User: What chemical problem does this site on a DNA-binding helix-turn-helix protein from the Terrabacteria group pose for an antibody Fv?

The target: MKTLKEVREAKGVKQLAVANYLGISRQTYAAYEQNQDQMSIEQARAVCKFLGCKVADIFLPQEVC

The starting antibody: VH: QVQLVQSGAEVKKPGSSVKVSCKASGGSLSFSHLSWVRQAPGQGLEWMGWINPVLGKTNYAQKFQGRVIITADESSNTAYMELNSLKSEDTAVYYCAKSFYEDESDSDDDDETLKVIWGQGTMVTVSS VL: DIVLTQTPLSLPVSLGDQASISCRSSQSLLNSDGDTMLHWYLQKPGQSPKLLIYKVSNRASGVPDRFSGSGSGTDFTLKISRVEAEDLGVYFCSQADPDSRGTFGAGTKLELK

Here is the predicted structure of the unmutated complex.
């Protein structure tokens, strides 16, 4: 299980690049890296597409809906 | 160096529609939101709407709701603005504009600056 | 709907003058990140607008330091300390936020007396 931060850093991608891609501030994206549960499903899919990784590799299933 | 190149001038009759294209070159359309803004001759700037090309989400000014459709085609790196039921008061120059933040240097300094890139504008004339 | 009211609509100046342009917003422009999303553009005849100032007071790249922005709440000001010929044109204030509809002020024409 990899964190979003780990995958982004391994690919050499800056937070600002992801933030611009998603259309959000860098501060908002940085907060998402600290708490991945705050991202929408649409944002999670988009960021994984941008980074070239699978959603399942970064995001754990929630045990409680 | 991202540039936005728009389609050419058009002359339209009242009641018809126009579709203006905005192609990104030297970079990707997918970075941040893309807005459409118009300017009637001798008048100020009027915001029409924006699209988030990545998520496909749009937001239209209330004045244009129901008449404007903004789309993006990632494969052709092109955004479109379609305005329906044209009237003479729709005669204007139509601009696309794209904003994003850049780091100003490759140094340890992480200062960010806002960049806004505008297309050259597309004149749409509506006359009978 | 957010309304931006610019004053004056026309500002005749001599080169070297200080110029001051006001923009008032119908409501607060503070966003959830704590930023105030008020921007200034200059449009010269026959050209697309160019960004001058973003988030109230930050100069865009390549913009000379004779341009300054200030303000808080709903009242904002653009100042030019010494007007040069290249500064002539129409100035627009603008508000834009991803969660809201954008708007522009009506513009202020900076022109020679």
């Amino acid at each position: 299980m990899k964190t979003l931060k780990e995958v982004r850093e391994a690919k050499g991608v800056k937070q600002l690049a992801v933030a611009n891609y998603l259309g959000i501030s860098r501060q908002t994206y940085a907060a998402y890296e600290q708490n991945q549960d705050q991202m929408s499903i649409e944002q999670a899919r988009a960021v994984c597409k941008f980074l070239g990784c699978k959603v399942a590799d970064i995001f754990l299933p929630q045990e409680v809906c | 160096q991202v540039q936005l190149v728009q389609s050419g001038a058009e002359v339209k009759k009242p009641g018809s529609s126009v579709k203006v294209s905005c192609k990104a070159s030297g970079g990707s359309l997918s970075f941040s939101h893309l807005s459409w803004v118009r300017q009637a001759p001798g008048q100020g700037l009027e915001w029409m709407g924006w699209i988030n090309p990545v998520l496909g989400k749009t937001n239209y000014a209330q004045k244009f709701q129901g008449r404007v459709i903004i789309t993006a085609d990632e494969s052709s790196n092109t955004a479109y603005m379609e305005l329906n039921s044209l009237k003479s008061e729709d005669t204007a120059v139509y601009y696309c504009a794209k904003s994003f933040y850049e780091d100003e240097s490759d140094s340890d300094d992480d200062d960010e600056t806002l960049k806004v890139i505008w297309g050259q504008g597309t004149m749409v004339t509506v006359s009978s | 709907d957010i309304v931006l009211t610019q004053t004056p609509l026309s500002l005749p100046v001599s080169l070297g003058d200080q110029a001051s342009i006001s923009c008032r917003s119908s409501q607060s422009l503070l966003n959830s990140d704590g930023d105030t999303m008020l921007h200034w553009y200059l449009q010269k005849p026959g050209q697309s607008p160019k960004l001058l100032i973003y988030k109230v007071s930050n100069r865009a790249s390549g913009v000379p330091d004779r341009f300054s922005g200030s303000g808080s709440g709903t009242d904002f000001t653009l100042k030019i300390s010494r007007v040069e010929a290249e500064d002539l044109g129409v100035y627009f204030c603008s508000q834009a936020d991803p969660d809201s509809r954008g708007t522009f002020g009506a513009g202020t024409k900076l022109e020679l007396k």

Reply: The site spans helices and loops, mixing hydrophobic side chains, exposed backbone and both kinds of charge. A binder must fit that surface while compensating for the water it strips from polar groups. Every structure and binding outcome here is computed, not measured. Numbering runs sequentially along each chain; antibody residues are marked heavy or light, and the parent is the best design so far.

User: Heavy Val54, in CDR-H2, rests against target Tyr21. Does the antibody attach better after mutating heavy valine 54 to alanine?

Reply: Yes, it is predicted to attach better, and this becomes the parent. Alanine still meets target Tyr21. A backbone hydrogen bond between heavy Phe31 and that tyrosine replaces one between heavy Ser32 and target Asn20, while heavy Leu55 leaves target Glu42. The smaller side chain may let the loops settle differently.

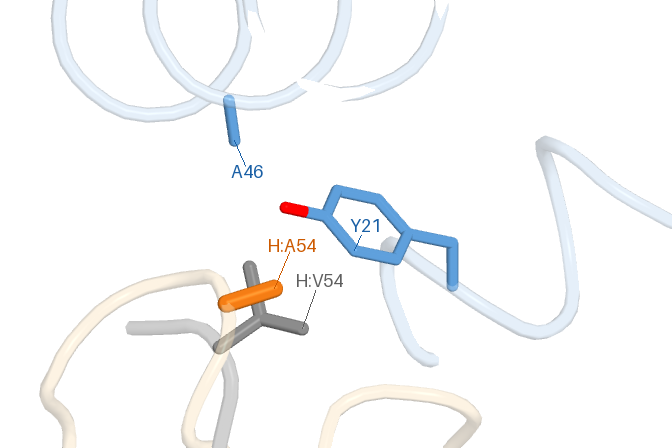
Heavy valine 54 to alanine near target Tyr21 and Ala46, with the old side chain gray, the new orange and target residues blue. The close-ups each come from a single predicted structure, whose polar contacts are dashed; only those that persist from model to model count as bonds in the text.

User: Heavy Phe31, in CDR-H1, now has that backbone bond. How does heavy phenylalanine 31 to isoleucine affect recognition?

Reply: Predicted recognition is essentially the same, so the parent stays. Isoleucine loses the bond but touches target Asn20, perhaps an even trade.

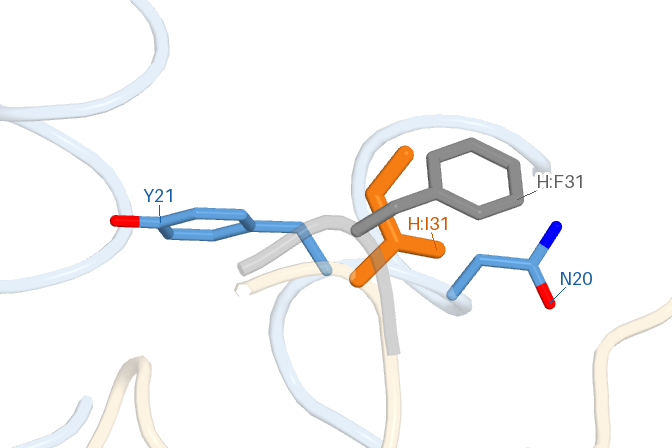
Heavy phenylalanine 31 to isoleucine, with target Asn20 and Tyr21.

User: Heavy Glu112, in CDR-H3, lies against target Leu16 and Arg26, forming a salt bridge with the latter. Is heavy glutamate 112 to histidine a gain, a loss or neutral?

Reply: A predicted loss. Histidine keeps only the target Leu16 contact, probably because it lacks a negative charge to hold the arginine.

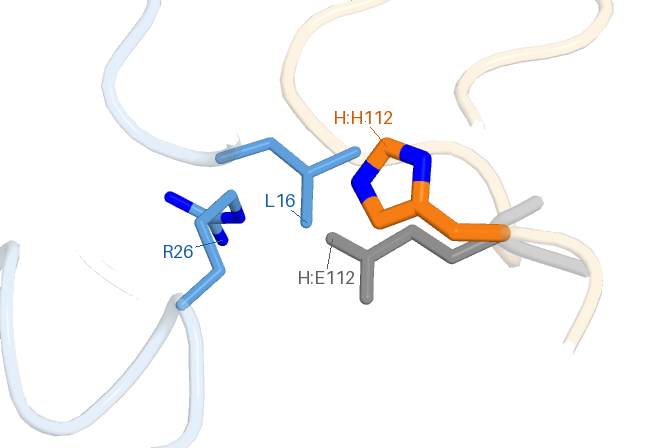
Heavy glutamate 112 to histidine, with target Leu16 and Arg26.

User: In the same loop, heavy Tyr101 touches target Leu16 and hydrogen-bonds through its backbone to target Asn20. Would skipping heavy tyrosine 101 to phenylalanine plus heavy glutamate 112 to tyrosine mean missing a better binder?

Reply: No, predicted binding declines. Heavy Phe101 preserves both contacts, and heavy Phe100 now meets target Asn20. Heavy Tyr112 touches target Leu16 and Arg26 without a salt bridge. That missing bridge is the likely cause, though this variant cannot separate the mutations.

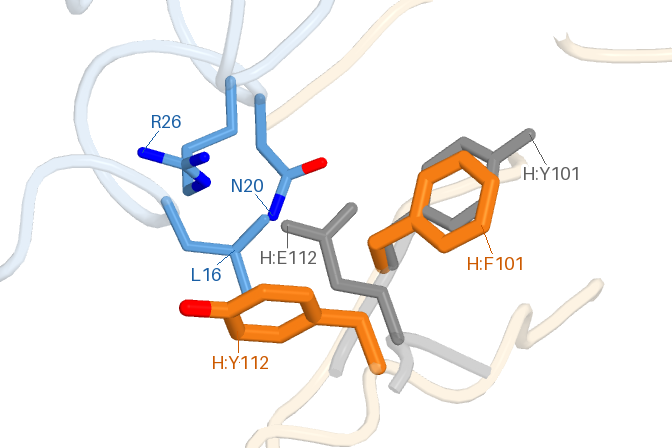
Heavy glutamate 112 to tyrosine and tyrosine 101 to phenylalanine, with target Leu16, Asn20 and Arg26.

User: Heavy Ser105, in CDR-H3, only grazes target Lys14. Does heavy serine 105 to glycine improve attachment?

Reply: No, modelled attachment is about as before. The glycine backbone hydrogen-bonds to target Lys14, and heavy Leu55 regains target Glu42, but these contacts bring no clear benefit. Serine stays.

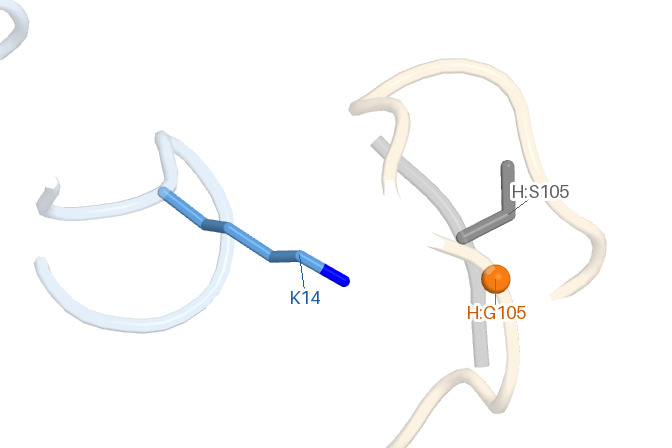
Heavy serine 105 to glycine, with target Lys14.

User: Heavy Ala54 sits against target Tyr21. What does heavy alanine 54 to leucine do to recognition?

Reply: Predicted recognition suffers greatly, and no reliable bound arrangement emerges. With alanine ahead of valine and leucine far behind alanine, space here appears tight.

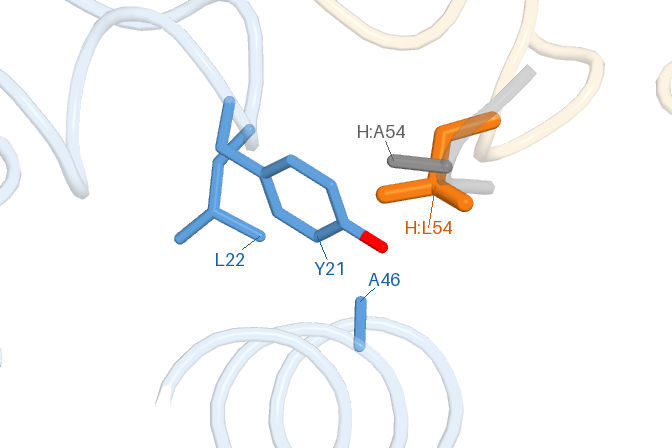
Heavy alanine 54 to leucine, with target Tyr21, Leu22 and Ala46.

User: Light Asp33, in CDR-L1, hydrogen-bonds to target Ser25. How would you label light aspartate 33 to serine?

Reply: A loss in computed binding. Serine bonds to target Thr28 instead, and the CDR-H1 backbone bond reverts to heavy Ser32 and target Asn20. The longer, charged aspartate may be the better acceptor for target Ser25.

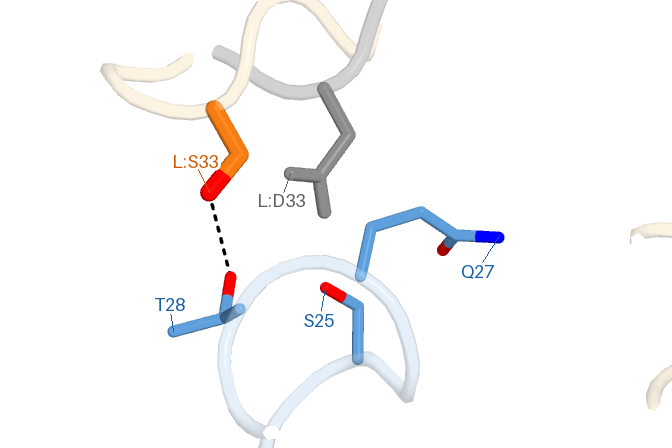
Light aspartate 33 to serine, with target Ser25, Gln27 and Thr28.

User: Heavy Phe31 shares a backbone bond with target Tyr21, while heavy Phe100, in CDR-H3, skims target Asn20. If I drop heavy phenylalanine 31 to leucine plus heavy phenylalanine 100 to aspartate, do I miss an improvement?

Reply: No, binding is expected to decline. Heavy Asp100 contacts target Asn20, but heavy Leu31 has no lasting partner. Either mutation could be responsible.

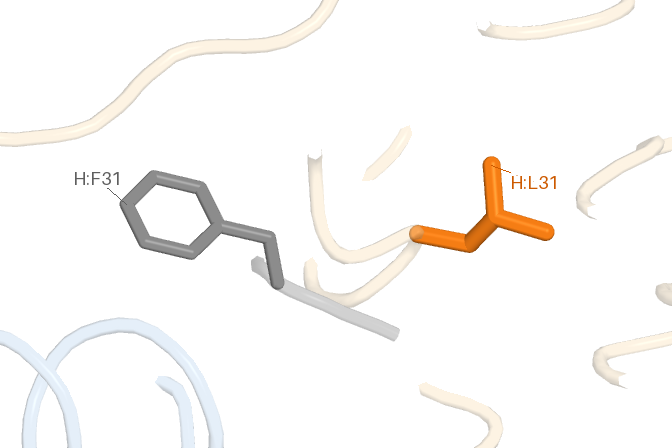
Heavy phenylalanine 31 to leucine, with the old binder overlaid on the new pose.

User: The backbone of heavy Asp108, in CDR-H3, bonds to target Arg26, and light Pro98, in CDR-L3, hardly reaches target Gly23. Does heavy aspartate 108 to glutamate with light proline 98 to tyrosine attach better?

Reply: Yes, predicted attachment is far better, and both mutations enter the parent. Light Tyr98 lies against target loop residues Ile24 and Ser25, heavy Leu55 regains target Glu42, and heavy Glu108 makes no stable contact. The ring's added coverage plausibly explains the gain, but neither mutation is tested alone.

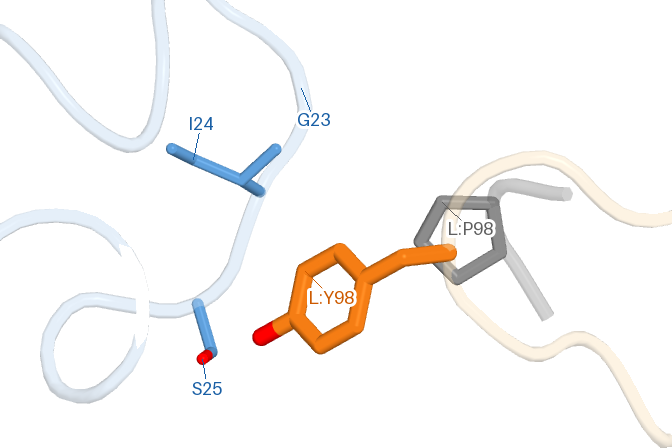
Light proline 98 to tyrosine, with target Gly23, Ile24 and Ser25.

User: Heavy Tyr101 still contacts target Leu16 and Asn20. How does recognition respond to heavy tyrosine 101 to tryptophan?

Reply: It looks essentially unchanged in the prediction, so tyrosine stays. Both contacts persist, and heavy Asp103 gains a salt bridge to target Arg26. Either ring seems sufficient, and the backbone bond needs no particular side chain.

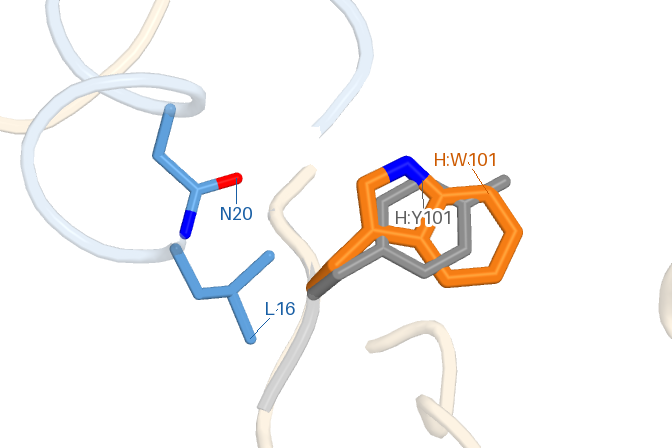
Heavy tyrosine 101 to tryptophan, with target Leu16 and Asn20.

User: Light Tyr98 covers target Ile24 and Ser25. Is light tyrosine 98 to glutamate a gain, a loss or neutral?

Reply: A large predicted loss. Glutamate touches target Ile24 and bonds to the backbone of target Ser25. Heavy Ser30 also meets target Tyr21, and heavy Asp110 pairs with target Arg26. These additions apparently cannot repay replacing a broad ring with a charge that is costly to dehydrate.

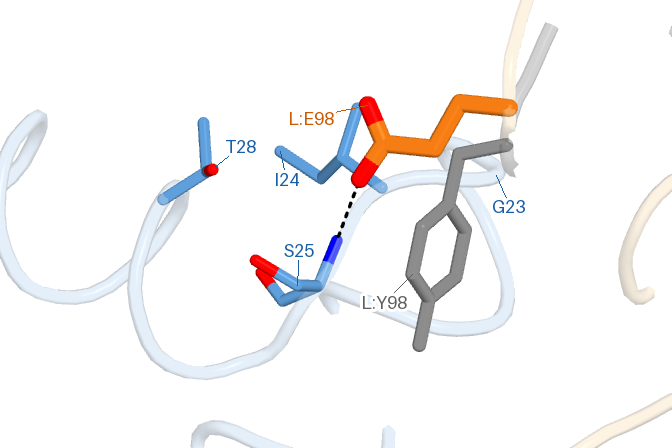
Light tyrosine 98 to glutamate, with target Gly23, Ile24, Ser25 and Thr28.

User: In the parent, heavy Asp110 of CDR-H3 has no consistent target contact. Would omitting heavy aspartate 110 to glycine cost me a better binder?

Reply: No, it is predicted to bind about the same and is not kept. Glycine finds no partner either, suggesting this side chain contributes little.

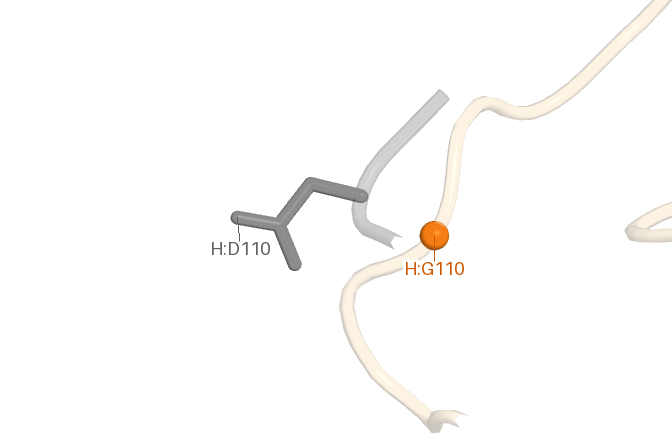
Heavy aspartate 110 to glycine, with no target residue close enough to draw.

User: Heavy Glu112 still touches target Leu16 and forms its salt bridge with target Arg26. Is attachment better after heavy glutamate 112 to leucine?

Reply: No, it is modelled to attach less well. Leucine touches both residues, and light Tyr98 reaches target Gly23, but the bridge disappears. Together with the histidine and tyrosine variants, this points to a need for negative charge.

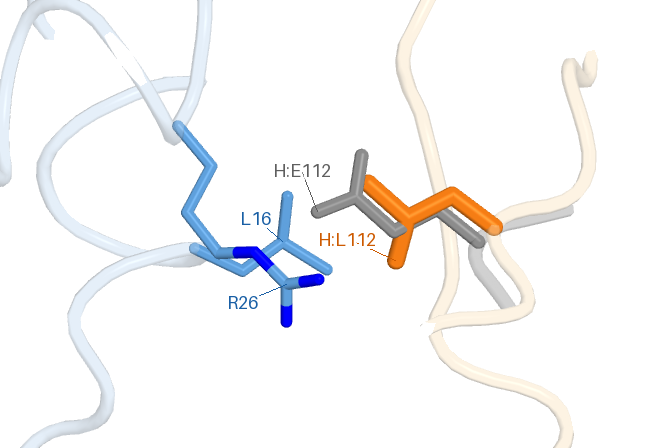
Heavy glutamate 112 to leucine, with target Leu16 and Arg26.

User: Heavy Phe31 retains its backbone bond to target Tyr21. What is the effect of heavy phenylalanine 31 to aspartate on recognition?

Reply: Computed recognition is much the same, and the parent stands. Aspartate keeps that bond, so the ring seems dispensable in this parent.

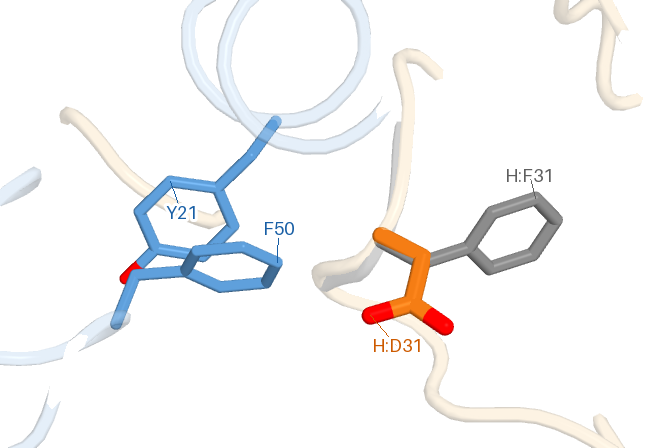
Heavy phenylalanine 31 to aspartate, with target Tyr21 and Phe50.

User: Light Asp33 bonds to target Ser25 in this parent too. What label does light aspartate 33 to serine get here?

Reply: Again a predicted loss. Serine only brushes target Ser25 and Thr28, although light Tyr98 gains target Gly23. Losing the aspartate's hydrogen bond probably matters in both backgrounds.

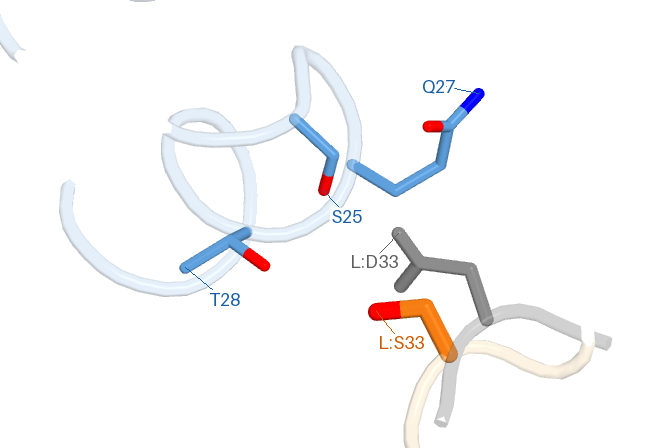
Light aspartate 33 to serine, with target Ser25, Gln27 and Thr28.

User: In CDR-H2, heavy Asn52 bonds to the backbone of target Leu22, and heavy Leu55 leans on target Glu42 and Gln43. Would dropping heavy asparagine 52 to isoleucine plus heavy leucine 55 to aspartate forfeit a better binder?

Reply: No, predicted binding weakens. Heavy Ile52 trades the bond for contact with target Gly23, while heavy Asp55 keeps only target Glu42. Heavy Phe31 loses its bond to target Tyr21 and joins heavy Ser32 against target Asn20, where the serine forms a backbone bond. Repulsion between the aspartate and glutamate is plausible, but neither mutation is isolated.

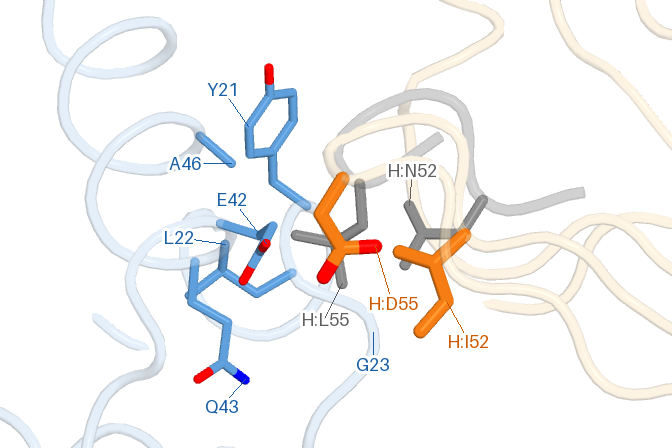
Heavy leucine 55 to aspartate and asparagine 52 to isoleucine, with target Leu22, Gly23, Glu42 and Gln43.

User: The parent's heavy Asn52 still bonds to target Leu22. Does heavy asparagine 52 to leucine improve attachment?

Reply: Yes, predicted attachment improves, and the mutation is kept. Leucine settles against target Leu22 and Gly23. Nonpolar contact here apparently outweighs the lost hydrogen bond.

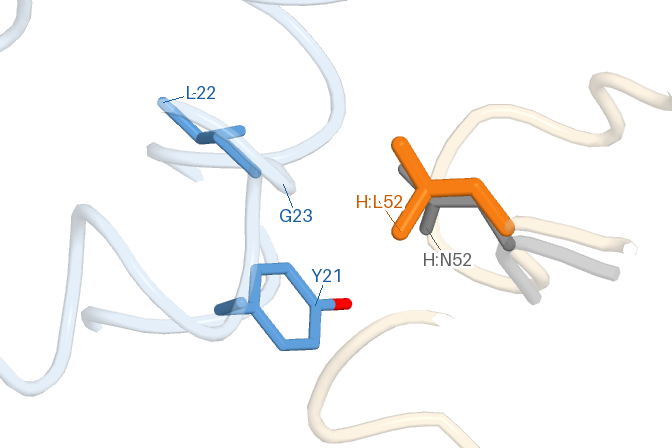
Heavy asparagine 52 to leucine, with target Tyr21, Leu22 and Gly23.

User: Which design is best overall?

Reply: That variant, with this sequence: VH: QVQLVQSGAEVKKPGSSVKVSCKASGGSLSFSHLSWVRQAPGQGLEWMGWILPALGKTNYAQKFQGRVIITADESSNTAYMELNSLKSEDTAVYYCAKSFYEDESDSEDDDETLKVIWGQGTMVTVSS VL: DIVLTQTPLSLPVSLGDQASISCRSSQSLLNSDGDTMLHWYLQKPGQSPKLLIYKVSNRASGVPDRFSGSGSGTDFTLKISRVEAEDLGVYFCSQADYDSRGTFGAGTKLELK

It carries heavy asparagine 52 to leucine, heavy valine 54 to alanine, heavy aspartate 108 to glutamate and light proline 98 to tyrosine. It is predicted to bind far better than the start, with a confidently modelled interface.

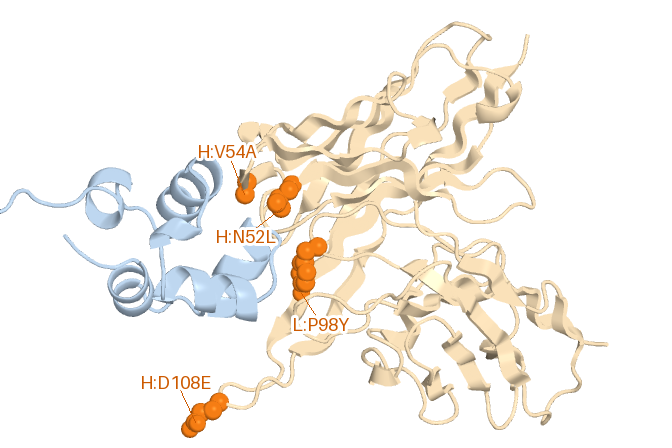
The whole final complex, with the target pale blue, the binder pale orange and side chains that differ from the start as orange spheres.

User: What does this target want from a binder?

Reply: The predictions favor covering target Leu22 through Ser25 with leucine at heavy 52 and an aromatic ring at light 98, while keeping heavy 54 small beside target Tyr21. They also favor two carboxylates: heavy Glu112 for target Arg26 and light Asp33 for target Ser25.

Around these, heavy 101 accepts tyrosine or tryptophan against target Leu16. Heavy Phe31 ends up against target Ala17, Asn20, Tyr21 and Phe50, though earlier parents tolerate isoleucine or aspartate there. Heavy His33 meets target Gly23 and heavy framework Glu74 pairs with target Lys49, but neither is varied.

The predictions argue against bulk at heavy 54, glutamate at light 98, removing either favored carboxylate and, less certainly, replacing heavy Leu55 with an acid beside target Glu42.